The target, a bacterial hydroxysteroid dehydrogenase-like protein 2 or one domain of it: MAVSTVKEVFEHHIPAKLLAKPDVVTRIAAVYQFNISGPGGGTWGVDCTAPGGKVSEGAPTSPKCTVAATEQDFLNIVNGKLNPQMAFMSGKLKIQGDMGLAMKLQQILV

The starting minibinder, 80 residues long: DFESVKRMLSELLAQGLSLEEMLRMLQRFLRIARGSIRALERIAANGGGDDPFMQYMYRFWKAVEAHLQLKIREVRRRMA

Predicted complex (target, then binder):
């Protein structure tokens, strides 16, 4: 089922992935920050340092990996219309911080 | 997946870019693929190499590197 807004991704889609994949949460054991540009964008934190993970609006404390994308590119990634590695290669997904954590993002976004 | 990469590259190369523009784009992508490979090699050297997902990512980026090298050779041949 396609996700239509960035808010829906962070409030429903990602939390569901974190709950479904506790082994991935444990392997990540870090905090992501997402900076999504555009009218429906915003800043979110995805905190995998506690069991089940936690998603919250706003910039988290001490993220080890910060991800930036436009609203449309981000939605295309989540909906499987844009490959995350291709987005990174083409500059549509901008990463600051731990690249290993960046590569693990696919497991919680798609 | 790697098939999505091949499809995207085919579409970009079909956009009517000059051979010089194609070469610059492919070389940029190759640098990014090699950077990703080096990052994965550092993770493996530090004890993270038995994660099946990271092993898949390594194979993925190695395949991307090889494909880009072939395309760069093709573009250079046409420029000669």
């Amino acid at each position: 089922m396609a996700v239509s807004t960035v808010k829906e991704v962070f409030e429903h889609h990602i939390p569901a992935k974190l709950l479904a994949k506790p082994d991935v949460v444990t392997r990540i054991a870090a905090v992501y920050q997402f900076n999504i540009s555009g009218p429906g964008g915003g800043t979110w934190g995805v905190d995998c340092t506690a069991p089940g993970g936690k998603v919250s609006e706003g910039a988290p404390t001490s993220p080890k990996c910060t991800v930036a994308a436009t609203e449309q590119d981000f939605l295309n990634i989540v909906n499987g219309k844009l490959n995350p590695q291709m987005a990174f290669m083409s500059g549509k997904l901008k990463i600051q911080g731990d690249m290993g954590l960046a590569m693990k993002l696919q497991q919680i976004l798609v | 997946d790697f098939e999505s990469v091949k499809r995207m590259l085919s579409e970009l190369l079909a956009q009517g870019l000059s051979l010089e523009e194609m070469l610059r784009m492919l070389q940029r992508f190759l640098r990014i693929a090699r950077g990703s490979i080096r990052a994965l090699e550092r993770i493996a050297a530090n004890g993270g190499g038995d994660d099946p997902f990271m092993q898949y990512m390594y194979r993925f980026w190695k395949a991307v590197e090889a494909h880009l090298q072939l395309k760069i050779r093709e573009v250079r041949r046409r420029m000669a």

The site is mostly helical and rich in methionine. Target M86, F88, M89, M99 and M103 offer nonpolar surface, with R27, N83, Q85, K104 and Q107 as polar neighbours. The binder's first helix meets M86, its second reaches F88, M89, M99 and M103, and its third extends across the site from Q85 to Q107.

All structures and outcomes here are computed, with no experiment behind them. Each variant is compared with the parent sequence, meaning the best design up to that point.

## Variant 1: F60L

What verdict would you give F60L for binding the target?

Favourable: predicted binding rises sharply, and the edit is kept. In helix 3, leucine rests against target Q85 just as phenylalanine did. Elsewhere, binder M57 leaves Q85, binder D1 gains a backbone hydrogen bond to target N83, and binder M8 reaches target L82 and N83. The smaller side chain may let the binder settle more closely.

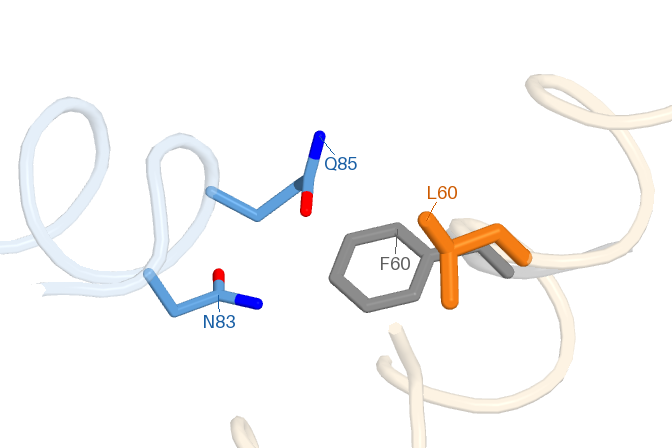
F60L near target N83 and Q85, with the old side chain gray, the new one orange and target residues blue. The close-ups each come from a single predicted structure, whose polar contacts are dashed; the text counts only contacts that most of the models share.

## Variant 2: L9F

What does L9F do to binding?

It severely impairs predicted binding. L9, in helix 1, only grazes target M86, yet with phenylalanine the binder has no reliable placement. There may be too little room for a ring.

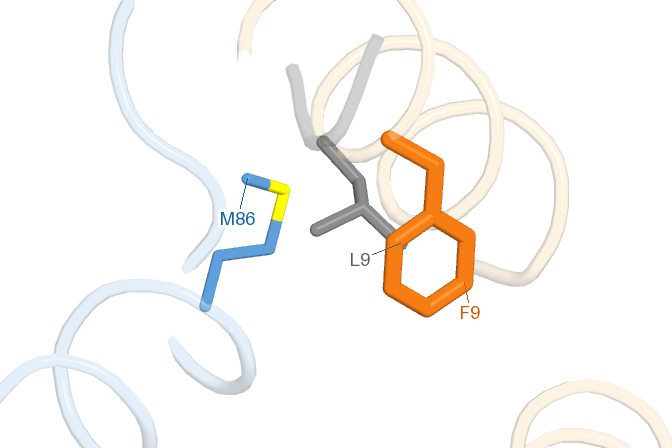
L9F beside target M86.

## Variant 3: V5L

Does the V5L variant hold onto the target as well as the parent sequence?

No, it is predicted to hold on far less well. V5, in helix 1, sits against target M86, and leucine leaves the docking uncertain. Both are nonpolar, so size or shape is the likely problem.

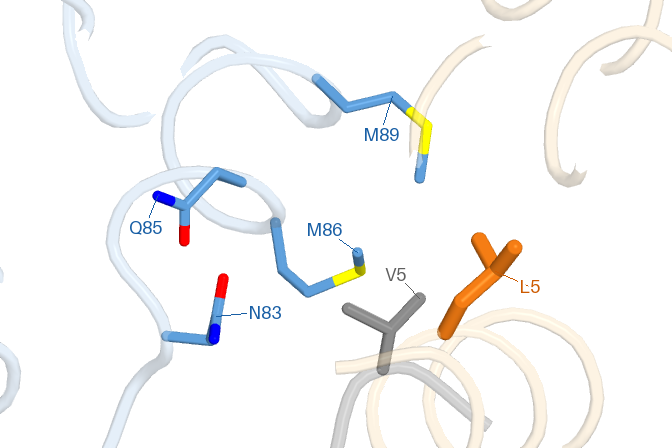
V5L with target N83, Q85, M86 and M89.

## Variant 4: M8K

How would you judge M8K?

Unfavourable: modelled binding drops steeply. Binder M8 lies against target L82, N83 and M86, while the lysine variant finds no convincing fit. A positive charge may be unwelcome near target K81.

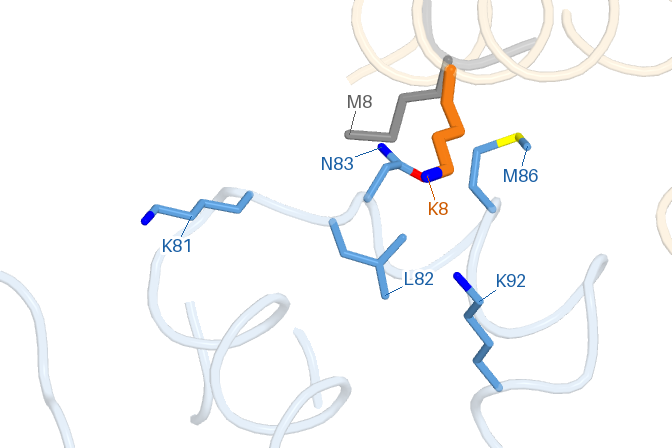
M8K laid onto the parent's pose, with target K81, L82, N83, M86 and K92.

## Variant 5: F53H

How does F53H affect binding?

It greatly weakens predicted binding. F53, in helix 3, leans on target K104 and Q107, and histidine gives no dependable complex. Its smaller, more polar ring probably covers the carbon stretches of those side chains less well.

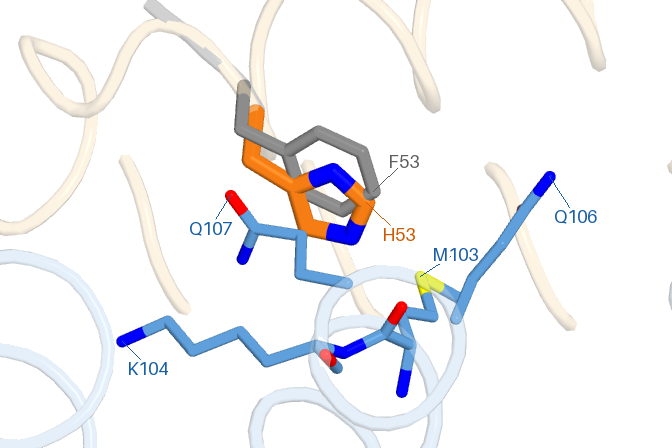
F53H overlaid on the parent's pose, near target M103, K104, Q106 and Q107.

## Variant 6: V64I

With V64I, does the binder grip the target as well as before?

Yes, it is predicted to grip better, and the edit joins F60L in the parent sequence. Valine in helix 3 touches target M89, whereas isoleucine reaches both M89 and Q85. The extra carbon appears to fill space between them.

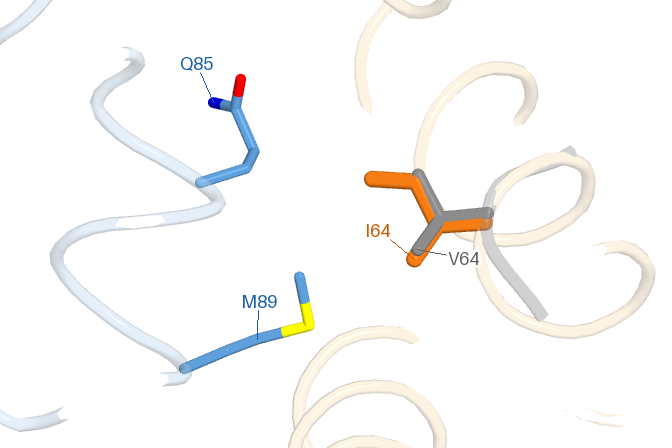
V64I with target Q85 and M89.

## Variant 7: V5N

What is your verdict on V5N?

Unfavourable: predicted binding falls a long way. Asparagine puts a polar amide where valine met target M86, and the binder can no longer be placed with confidence. Together with V5L, this suggests a need for something both compact and nonpolar.

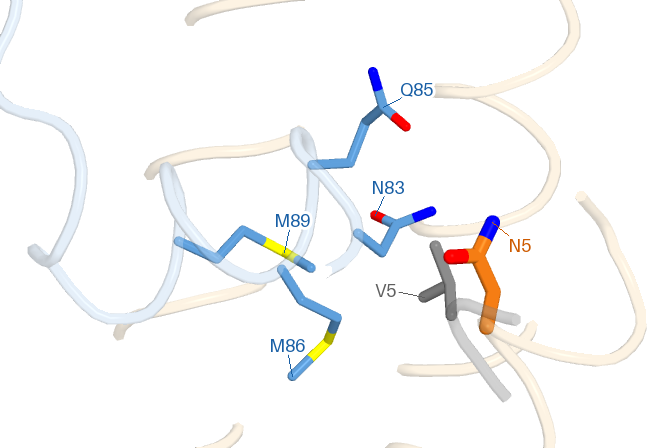
V5N laid onto the parent's pose, beside target N83, Q85, M86 and M89.

## Variant 8: W61S

What effect does W61S have on binding?

It badly impairs modelled binding. The tryptophan in helix 3 spans target Q85, F88 and M89, and with serine no clear bound arrangement emerges. So small a side chain presumably leaves that patch uncovered.

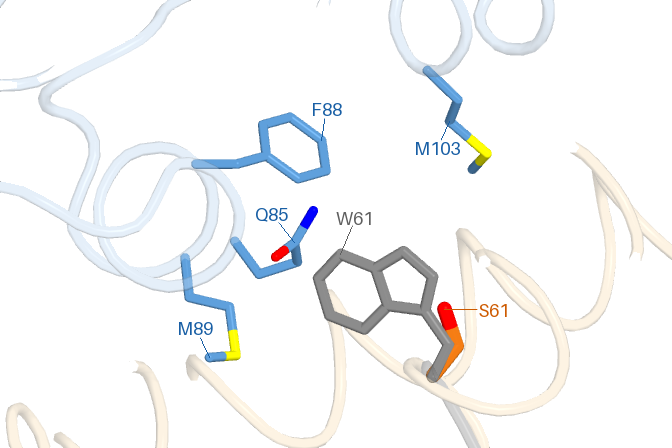
W61S overlaid on the parent's pose, with target Q85, F88, M89 and M103.

## Variant 9: L60T

Does the L60T variant hold on as well as the parent sequence?

No, its predicted hold is weaker. Threonine fails to maintain leucine's contact with target Q85. Binder R28 also loses its hydrogen bond to the backbone of target M89, and binder M54 parts from target M103. Leucine seems to strike a balance between bulky phenylalanine and short, polar threonine.

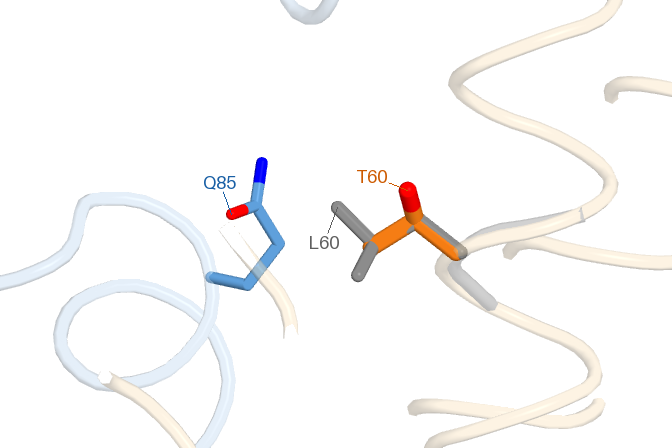
L60T beside target Q85.

## Variant 10: D51Y

How would you rate D51Y for binding?

Unfavourable: expected binding is much lower. D51, in a binder loop, lies against target R27, its salt-bridge partner in the starting design. The tyrosine variant has no trustworthy placement, plausibly because a bulky neutral ring replaces a complementary charge.

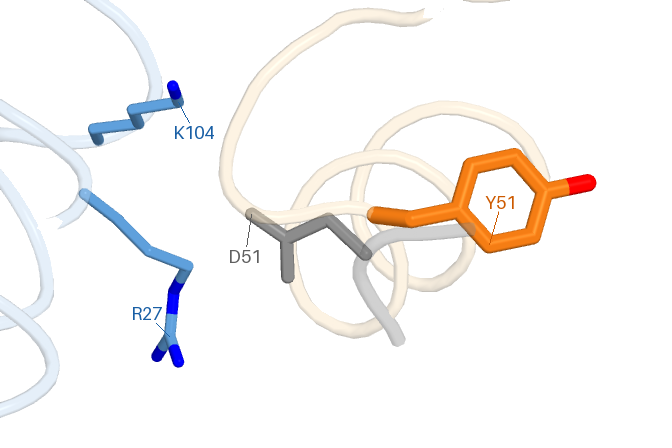
D51Y laid onto the parent's pose, near target R27 and K104.

## Variant 11: F53N

What does F53N do to binding?

It sharply reduces predicted binding. In the current parent sequence F53 rests on target Q107, and asparagine leaves the complex unresolved. As with histidine, the loss of a large nonpolar ring is the likely cause.

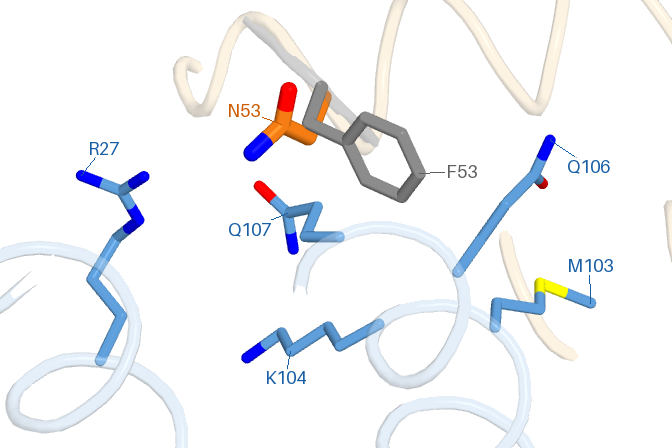
F53N overlaid on the parent's pose, with target R27, M103, K104, Q106 and Q107.

## Variant 12: F29M

Does the binder hold the target as well after F29M?

Yes, about as well in the prediction, so the parent sequence keeps F29. Methionine in helix 2 meets target M89 and S90 as phenylalanine does, suggesting that a ring is optional here. The hydrogen bond from binder R28 to target M89 disappears at no evident cost.

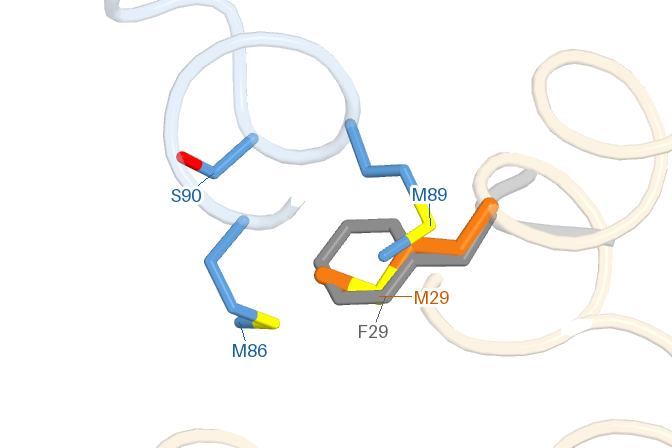
F29M with target M86, M89 and S90.

## Variant 13: R28K

What verdict does R28K earn?

Neutral: predicted binding is essentially flat, and R28 stays. Arginine in helix 2 donates a hydrogen bond to the backbone of target M89, while lysine only brushes M89 and S90. Like F29M, this suggests that the bond contributes little.

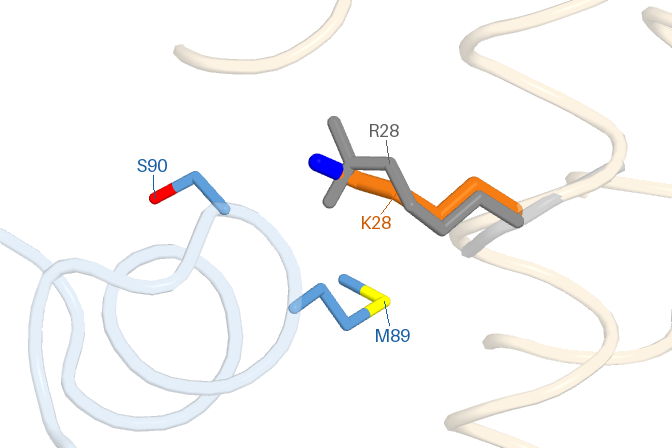
R28K beside target M89 and S90.

## Variant 14: M8E

How does M8E change binding?

It enhances predicted binding and is carried forward. Glutamate retains methionine's contacts with target L82, N83 and M86, and adds a hydrogen bond to the N83 backbone. A carboxylate can accept a bond from a backbone NH, which lysine's side chain cannot, and it may also suit nearby target K81. Either could explain the contrast with M8K.

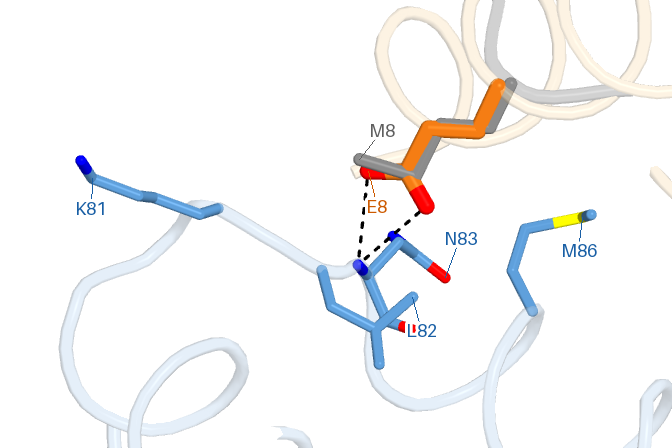
M8E with target K81, L82, N83 and M86.

## Variant 15: L68I

Does the L68I variant hold on as well as before?

Yes, its modelled hold is about the same, and the parent sequence stands. Either side chain in helix 3 only skims target M89, so the change in branching probably matters little.

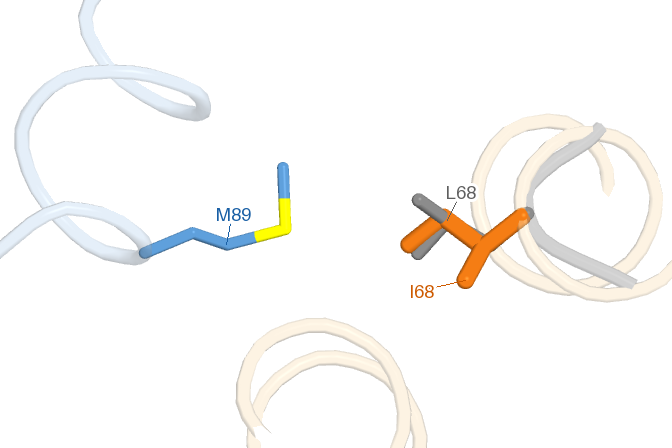
L68I near target M89.

## Variant 16: W61N

How would you judge W61N?

Unfavourable: predicted binding goes down, and W61 stays. Asparagine makes a hydrogen bond to target Q85 but gives up tryptophan's packing across Q85, F88 and M89. That bond may be why the loss is milder than with serine, though it does not appear to replace the broad ring.

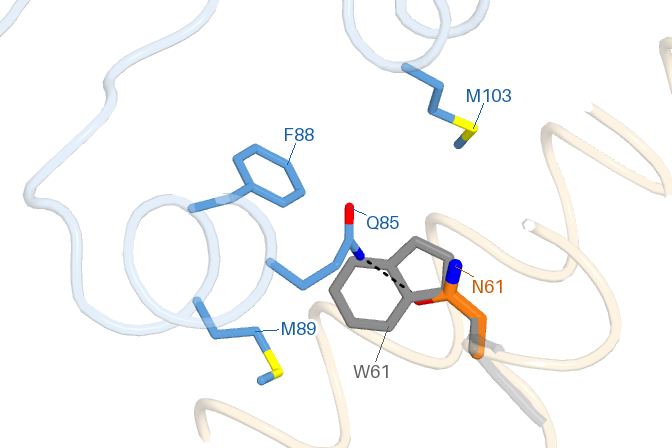
W61N with target Q85, F88, M89 and M103.

## What the target wants

The best design combines F60L+V64I+M8E and is predicted to bind far better than the start, with a confidently modelled interface.

Its sequence: DFESVKRELSELLAQGLSLEEMLRMLQRFLRIARGSIRALERIAANGGGDDPFMQYMYRLWKAIEAHLQLKIREVRRRMA

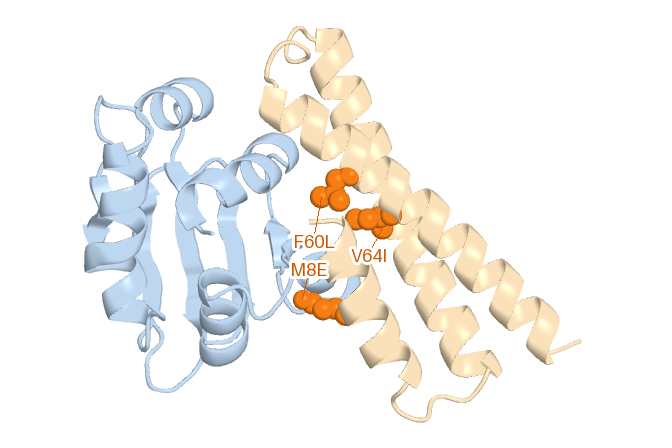
The final complex, with the target pale blue, the binder pale orange and the F60L+V64I+M8E side chains as orange spheres.

The predictions favour closely fitted nonpolar side chains around target Q85, M86, F88 and M89. On the binder, that means a broad tryptophan at 61, leucine at 60, isoleucine at 64, compact valine at 5 and leucine at 9. Binder I32, A39, L40, M54 and M57 supply further packing, though no variant tests them.

Around this core, the predictions favour binder E8 by the backbone of target N83, acidic D51 opposite target R27, and the nonpolar ring of F53 against target K104 and Q107. Binder positions 28, 29 and 68 tolerate the conservative edits tried.

They argue against extra bulk at 5 and 9, phenylalanine at 60, lysine at 8, tyrosine at 51, and polar replacements at 5, 53, 60 and 61. In these models, a new hydrogen bond accompanies a gain when the existing packing survives, as at position 8, and a loss when that packing is given up, as at position 61.